User: The target is a DUF7352 domain-containing protein from Listeriaceae.

Target sequence: MNWKIYKYELEIKDSQTIDVPAESVVLSIKNQHEKPVLYVLSDLDCERKGYIRIECRGTGHPCTGTEPFEIVETVLLDDGNLVFHFFTHRMPIPYRQSIS

Starting antibody Fv, with heavy (HC) and light (LC) chains each numbered sequentially: VH: QVQLQQSGAELVRPGTSVKVSCKASGYLFELFYMEWIKQRPGQGLEWIGVINPRNDNTNYNEKFRVKATLTADKSSSTAYMQLSSLTSDDSAVYFCARQPNFYWGQGTLVTVSA VL: DIVMTQAAPSVPVTPGESVSISCRSSKSLVDSFGYTNLFWFLQRPGQSPQVLIYRVTDRDSGVPDRFSGSGSGTAFTLRISRVEAEDVGVYYCMQNTFDPVTFGSGTRLEIK

The predicted pose of the binder on its target:
């Protein structure tokens, strides 16, 4: 095992994924230098690929498609004038879709 | 290295219950979902359900919602599946498999015999 | 439920030759993020399933490059080049995009 913490700048959009080793754990999403940043603990010896699903919504906007996530982080930007809520899971496990 | 070691074969009577274990090693047990799969000879593979060991949340294939109960013990890094009200249709090999991208255990043969 | 169809229940092959195994789904396996969660497994006699391919084309760690996956949407193929005796077993496709997870019926590879 060779665990290290990596950071990934996130886009401000409703949905995105971040490609990571399958052996990864989401630590947090924070404001760093006016950018939302995802921090991930990963095992660098893991060759199997995974991804982390990220949803983002503004305050007062519809939250359709934000199913119960394990981590919700609120990021303040532009001296608090912009507020974004990020939703994710602790680990890179694809959530299965309903057929209907 | 990820390793899933399942409990040994079971020979049980109809109408009873059986509990199959799946001991995990080589990773942080509570961080990854555990799936359970049934394999009957000549009948292929059926997904039973999934458990999140961190919070014990489960999701079952409706075919197994009454039959199977999934649990996890974080302190022993062990997932469990209990099968209730056993009938001959429950005779199968049962696998645990860890998400993501499926690491499989070696399987547990359950034989239900009068 | 998504039906996974493997039309051939068995395929005989001479060692050293190539073979293709087909799998079809009743619905596109592309998820809302653009990932296609289609797996191929090998189950050798008396053993548990072994992952060969995930995400249609990605070989699992330690899987020889003579195994390759292809396809998209609803139609998928596993190709095995230069078949060896150790390749004997049943090959299953599986979809992990939709709940519940569903498997193909399997294709047995037999050495002729």
């Amino acid at each position: 095992m060779n665990w290290k913490i990596y950071k990934y700048e996130l886009e401000i959009k409703d949905s995105q994924t971040i490609d990571v080793p399958a052996e990864s754990v989401v630590l947090s999403i924070k404001n760093q230098h006016e950018k939302p940043v995802l921090y991930v603990l990963s095992d660098l010896d893991c060759e199997r690929k995974g991804y982390i699903r990220i949803e983002c919504r503004g305050t007062g906007h519809p939250c359709t498609g934000t199913e119960p996530f394990e981590i919700v982080e609120t990021v303040l930007l532009d001296d608090g004038n912009l507020v974004f809520h990020f939703f994710t899971h602790r680990m890179p496990i694809p959530y299965r879709q309903s057929i209907s | 290295q990820v390793q899933l070691q399942q409990s040994g074969a079971e020979l049980v009577r109809p109408g009873t219950s059986v509990k199959v274990s799946c001991k995990a090693s080589g990773y942080l047990f509570e961080l990854f979902y555990m799936e359970w799969i049934k394999q009957r000879p000549g009948q292929g593979l059926e997904w039973i359900g999934v458990i999140n060991p961190r919070n014990d949340n489960t999701n079952y294939n409706e075919k197994f919602r009454v039959k199977a109960t999934l649990t996890a013990d974080k302190s022993s890094s062990t997932a469990y599946m209990q099968l209730s009200s056993l009938t001959s249709d429950d005779s199968a090999v049962y696998f645990c498999a860890r998400q993501p991208n499926f690491y499989w255990g070696q399987g547990t043969l359950v034989t239900v015999s009068a | 439920d998504i039906v996974m169809t493997q039309a051939a229940p068995s395929v005989p092959v001479t060692p050293g030759e190539s073979v293709s195994i087909s799998c079809r789904s009743s619905k596109s396996l592309v998820d809302s993020f653009g990932y296609t969660n289609l797996f191929w497994f090998l189950q050798r006699p008396g053993q548990s399933p072994q992952v060969l391919i995930y995400r249609v084309t990605d070989r699992d760690s330690g899987v020889p490059d003579r195994f390759s996956g292809s396809g998209s949407g609803t139609a998928f193929t596993l190709r095995i080049s230069r078949v060896e005796a150790e390749d004997v077993g049943v090959y299953y496709c599986m979809q992990n995009t939709f709940d519940p997870v569903t498997f193909g019926s399997g294709t047995r590879l037999e050495i002729k």

All structures and binding effects here, however believable, are computed rather than measured.

What does HC leucine 31 to isoleucine do?

Model: Leu31, in CDR-H1, rests against target Val25. The design ranks about the same, so the start remains the running best. Isoleucine, similarly hydrophobic, keeps that contact and also reaches target Arg90.

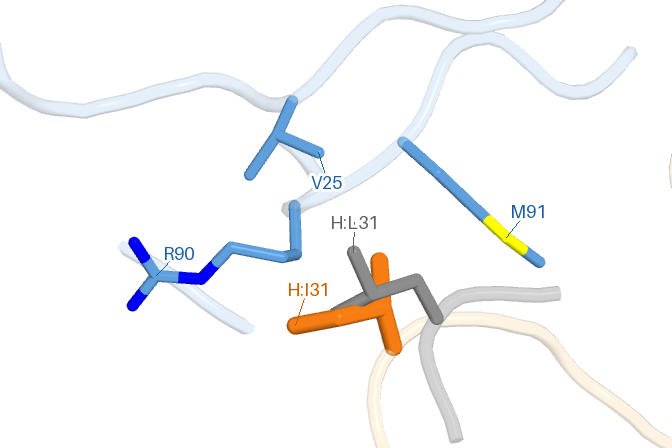
HC leucine 31 (gray) to isoleucine (orange), with target Val25, Arg90 and Met91 (blue). These views use one predicted model apiece and draw its polar contacts as dashes; a bond that most other predictions lack is treated as absent in the text.

User: And HC leucine 31 to glycine?

Model: This removes the side chain touching target Val25. The prediction hardly moves, and leucine stays. Glycine only grazes target Met91, and a backbone hydrogen bond from HC Pro100 to target Arg48 disappears, suggesting that neither lost contact matters much.

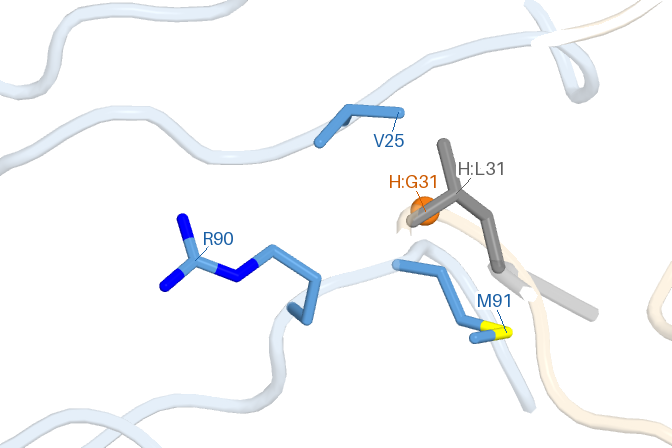
HC leucine 31 to glycine, near target Val25, Arg90 and Met91.

User: What about HC arginine 54 to lysine, HC tyrosine 103 to arginine and LC aspartate 99 to glutamate together?

Model: Arg54 forms a salt bridge with target Glu70, Tyr103 lies against target Arg48, and Asp99 pairs backbones with target Gln97. The predicted loss is large, and the mutations are dropped. No reliable pose emerges. Arg103 might repel target Arg48, but no mutation can be singled out.

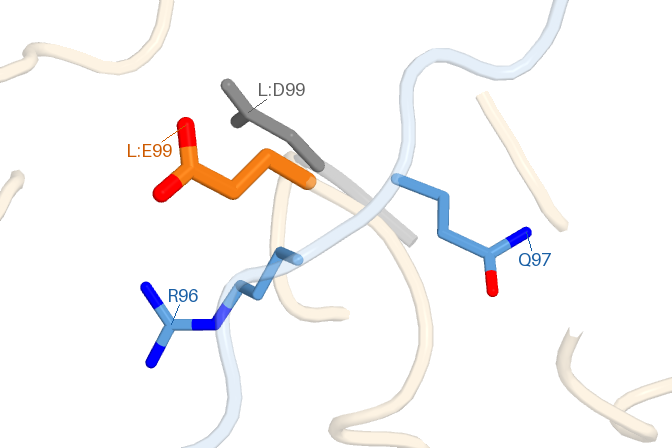
LC aspartate 99 to glutamate, overlaid on the earlier pose beside target Arg96 and Gln97.

User: Suppose HC tyrosine 33 to arginine, HC tyrosine 103 to arginine and LC aspartate 58 to alanine are combined?

Model: Tyr33 touches target Met91 and Ile93, Tyr103 touches target Arg48, and Asp58 pairs with target Lys49. This design ranks far worse and is set aside. Its placement is uncertain. Lost packing, a broken salt bridge and added positive charge could all contribute.

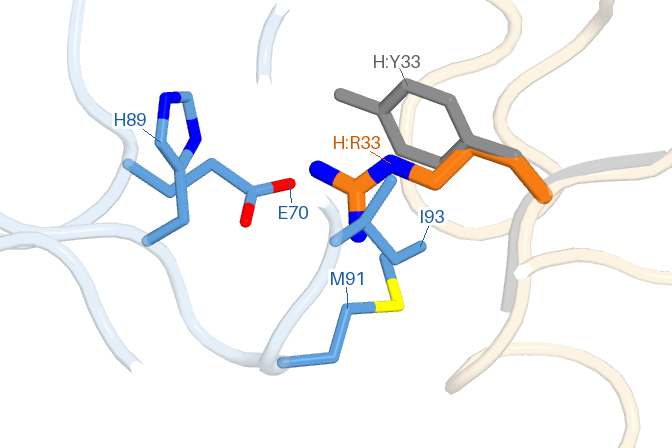
HC tyrosine 33 to arginine, overlaid on the earlier pose near target Met91 and Ile93.

User: How does LC phenylalanine 98 to tyrosine fare?

Model: Phe98, in CDR-L3, lies against target Gln97 and Ile99. The modelled interaction gets stronger, making this the running best. Tyrosine keeps both contacts and adds target Ser98, so its hydroxyl may suit this partly polar tail. Elsewhere, HC Gln99, LC Phe33 and LC Asp60 gain packing with target Pro94, Tyr95 and Arg48, respectively, while HC Pro100 loses its hydrogen bond.

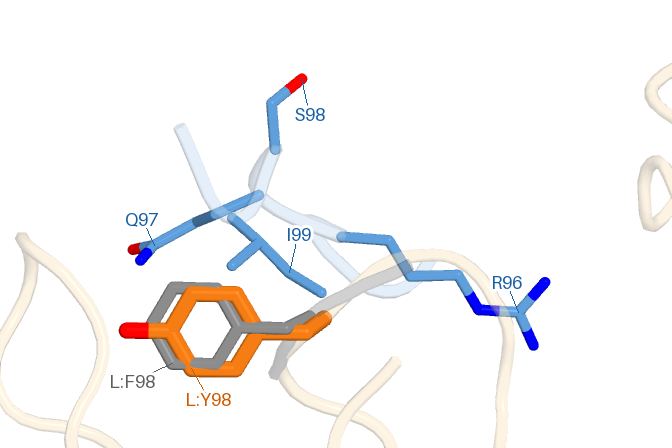
LC phenylalanine 98 to tyrosine, beside target Gln97, Ser98 and Ile99.

User: From there, HC phenylalanine 102 to methionine?

Model: Phe102, in CDR-H3, hydrogen-bonds through its backbone to target Arg48. The ranking is essentially unchanged, and phenylalanine stays. Methionine just brushes Arg48, and LC Arg55 loses a hydrogen bond to target Gly50. The ring seems dispensable.

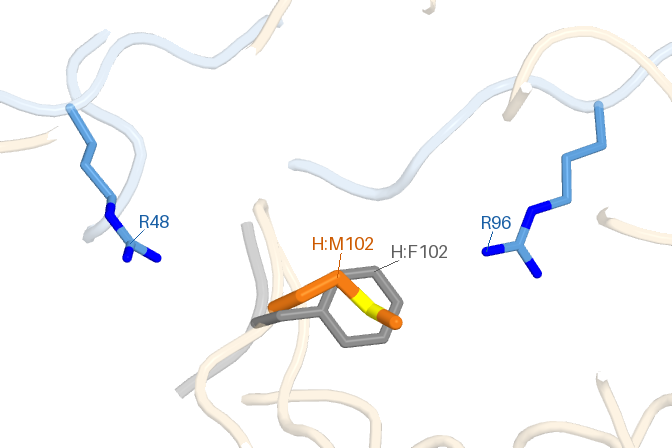
HC phenylalanine 102 to methionine, with target Arg48 and Arg96.

User: What happens with HC tyrosine 33 to serine?

Model: This CDR-H1 ring covers target Met91 and Ile93. The design ranks worse and is not kept. Serine scarcely reaches Met91 and is probably too small for this hydrophobic patch.

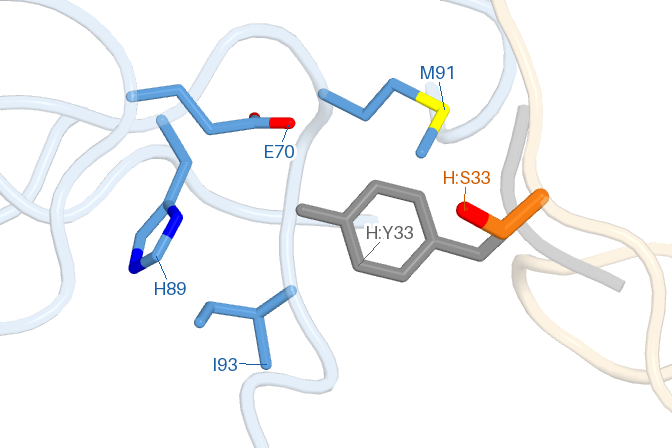
HC tyrosine 33 to serine, near target Met91 and Ile93.

User: And LC aspartate 31 to serine?

Model: In the running best, this CDR-L1 aspartate only skims target Tyr51, Tyr95 and Gln97. The modelled interaction gets much weaker, so aspartate stays. There is no dependable pose, and such light contacts do not explain the loss, although Asp31 does hydrogen-bond to target Tyr51 in the starting design.

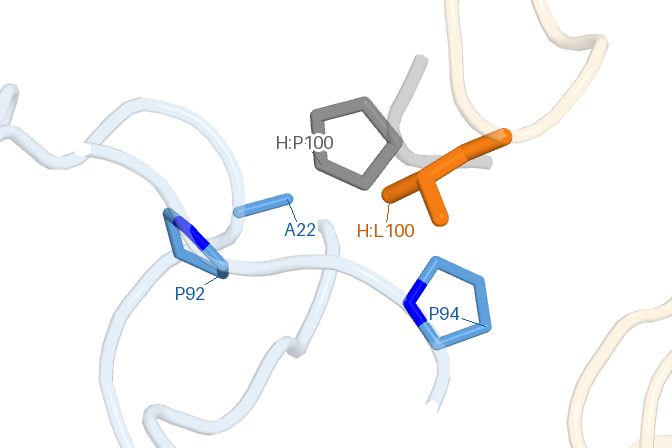
HC proline 100 to leucine, with target Ala22, Pro92 and Pro94.

User: Before leaving that point, what about the design that comes just ahead of the LC Asp31 mutation, HC proline 100 to leucine?

Model: Pro100, in CDR-H3, sits against target Ala22. The prediction is about level, so proline stays. Leucine meets target Pro94 instead. HC Asn101 lets go of target Arg48 while HC Phe102 and Tyr103 gain contacts with it, and HC Gln99 shifts from target Pro94 to Pro92. These exchanges may cancel out, whereas the serine at LC 31 leaves no settled contacts to compare.

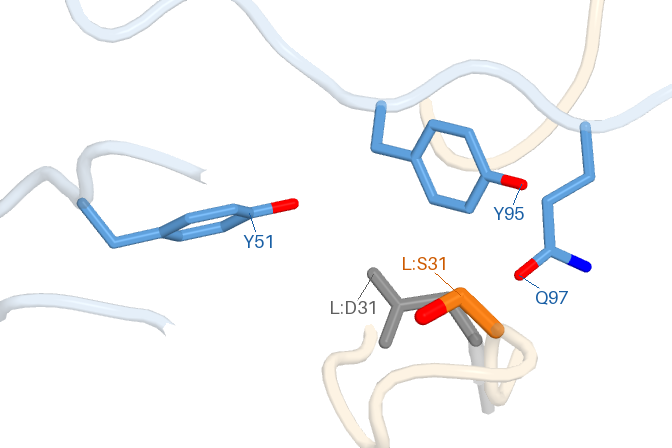
LC aspartate 31 to serine, overlaid on the earlier pose near target Tyr51, Tyr95 and Gln97.

User: What does HC tyrosine 33 to asparagine give?

Model: Again the ring over target Met91 and Ile93 is replaced. A large predicted loss follows, and tyrosine stays. The complex cannot be placed reliably. Like serine, asparagine is probably a poor substitute for an aromatic surface, though why it fares worse is unclear.

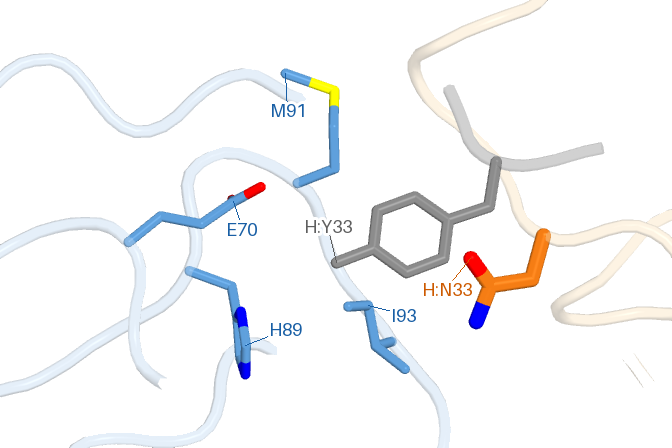
HC tyrosine 33 to asparagine, near target Met91 and Ile93.

User: And HC asparagine 52 to serine?

Model: Asn52, in CDR-H2, lightly touches target Glu70. The design ranks worse and is dropped. Serine makes no lasting contact. HC Phe32 and Gln99 change packing partners, and HC Asn101 loses its hydrogen bond to target Lys49, so the effect may be indirect.

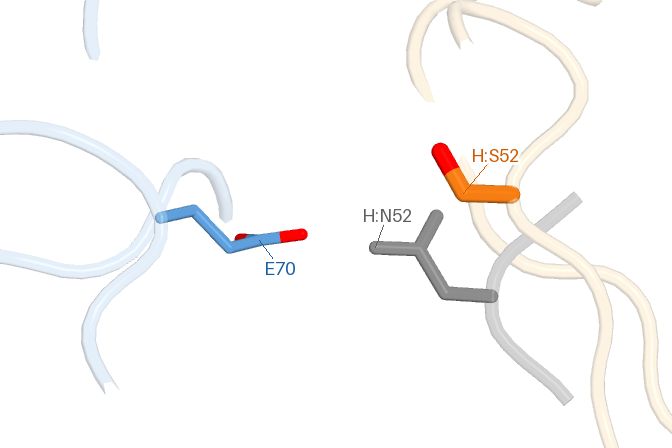
HC asparagine 52 to serine, beside target Glu70.

User: How about LC aspartate 60 to leucine?

Model: Asp60, in CDR-L2, lies against target Arg48 and forms a salt bridge with it. The modelled interaction gets far weaker, and aspartate is retained. No trustworthy pose results, plausibly because leucine cannot balance the arginine's charge.

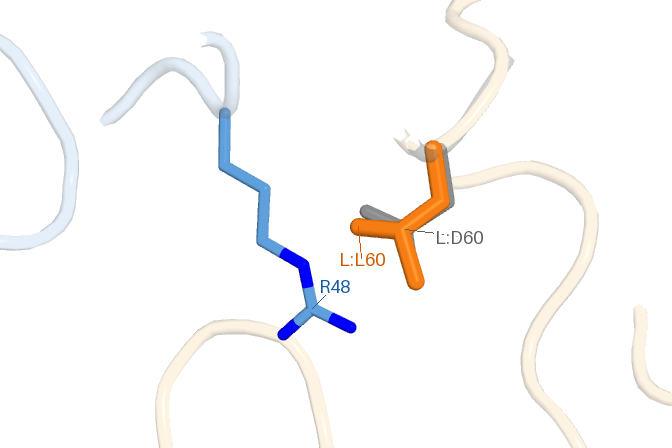
LC aspartate 60 to leucine, overlaid on the earlier pose beside target Arg48.

User: What about HC leucine 31 to phenylalanine, HC asparagine 57 to leucine and HC asparagine 101 to serine together?

Model: Leu31 touches target Val25, Asn57 has no stable partner, and Asn101 hydrogen-bonds to target Arg48 and the Lys49 backbone. The result is a predicted gain, and all three enter the running best. Phe31 lies against target Arg90 and Met91, Leu57 and Ser101 make no consistent contact, and LC Arg55 loses its bond to target Gly50. The larger ring may help, but its share cannot be separated.

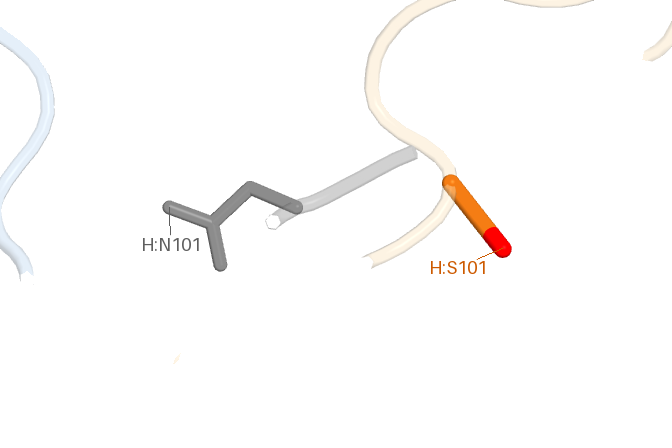
HC asparagine 101 to serine, with the old binder overlaid on the new pose and no target residue near enough to draw.

User: What does LC tyrosine 35 to histidine do?

Model: Tyr35, in CDR-L1, hydrogen-bonds to target Thr17 and Asp19 and rests against Thr17 and Tyr51. This design ranks worse, so tyrosine stays. Histidine keeps only the Tyr51 contact, probably because it lacks the reach of the tyrosine hydroxyl.

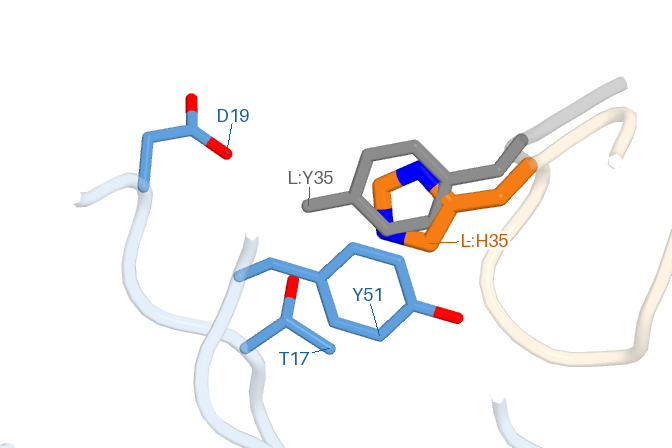
LC tyrosine 35 to histidine, with target Thr17, Asp19 and Tyr51.

User: And HC phenylalanine 32 to isoleucine?

Model: Phe32, in CDR-H1, contacts target Glu23 and Met91. The modelled interaction strengthens, giving a new running best. Isoleucine keeps only Met91, but HC Leu28 joins it there, and HC Phe31 and Arg54 settle against target Glu70. Arg54 also no longer sits near the like charge of target Arg90, though LC Arg55 loses touch with target Lys49. The smaller side chain may let its neighbours fit better.

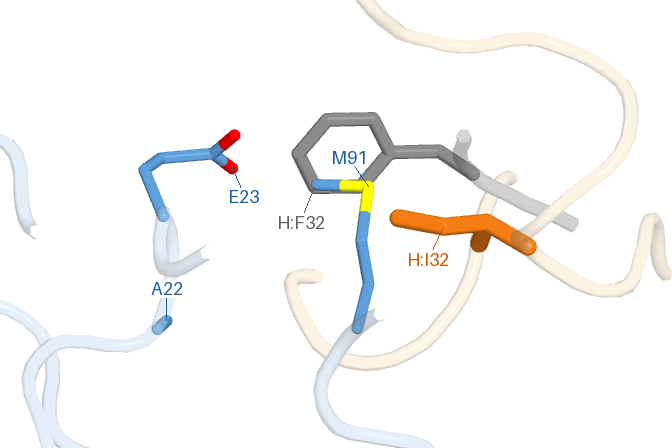
HC phenylalanine 32 to isoleucine, near target Ala22, Glu23 and Met91.

User: On this background, what does LC tyrosine 35 to histidine do?

Model: Tyr35 still engages target Thr17, Asp19 and Tyr51. Here the predicted loss is large, and the mutation is dropped. Histidine touches Thr17 and Tyr51 but makes neither hydrogen bond, and HC Phe31 loses target Glu70. Both histidine designs lack those bonds, suggesting that packing alone is insufficient.

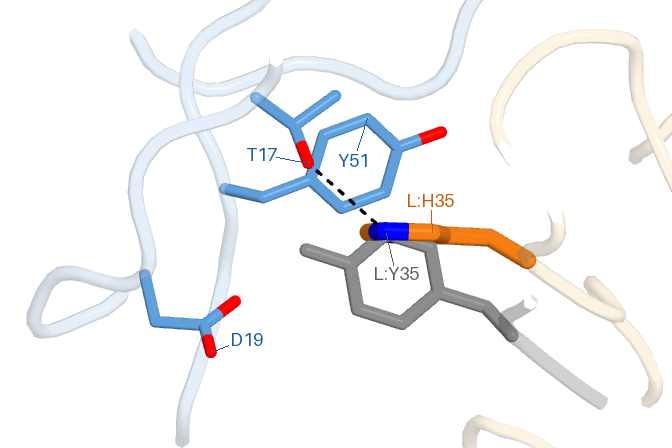
LC tyrosine 35 to histidine, beside target Thr17, Asp19 and Tyr51.

User: Which design is best overall?

Model: It carries HC Phe31, Ile32, Leu57 and Ser101 with LC Tyr98. It ranks far better than the start, with moderate confidence in the predicted interface.

Final sequence: VH: QVQLQQSGAELVRPGTSVKVSCKASGYLFEFIYMEWIKQRPGQGLEWIGVINPRNDLTNYNEKFRVKATLTADKSSSTAYMQLSSLTSDDSAVYFCARQPSFYWGQGTLVTVSA VL: DIVMTQAAPSVPVTPGESVSISCRSSKSLVDSFGYTNLFWFLQRPGQSPQVLIYRVTDRDSGVPDRFSGSGSGTAFTLRISRVEAEDVGVYYCMQNTYDPVTFGSGTRLEIK

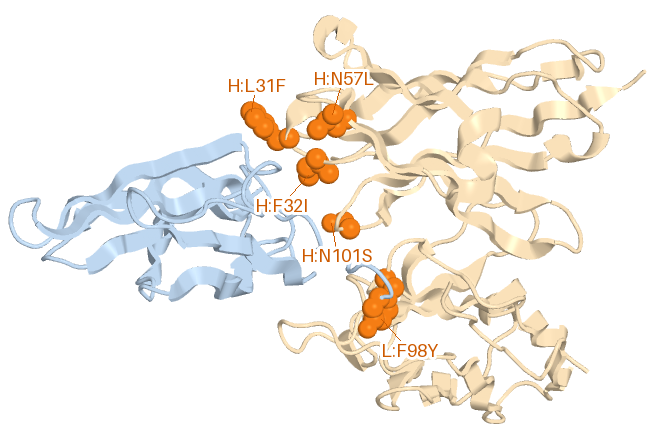
The final complex, with the target pale blue, the binder pale orange and the mutated side chains as orange spheres.

User: What does this target want from a binder?

Model: The predictions favor acidic side chains facing its basic ones: LC Asp60 for target Arg48, LC Asp58 for Lys49 and HC Glu35 for Arg96, though only Asp60 is tested alone. They favor tyrosine at LC 35 for hydrogen bonds to target Thr17 and Asp19, and at LC 98 along the target's tail, where CDR-L3 also pairs backbones with Gln97.

Around target Met91 and Ile93, they favor hydrophobic packing, with tyrosine at HC 33 and isoleucine over phenylalanine at HC 32, while HC 31 is tolerant. They disfavor small polar residues at HC 33, histidine at LC 35, leucine at LC 60, and serine in place of LC Asp31 or HC Asn52. Arginine at HC 103 is suspect, but appears only alongside other mutations.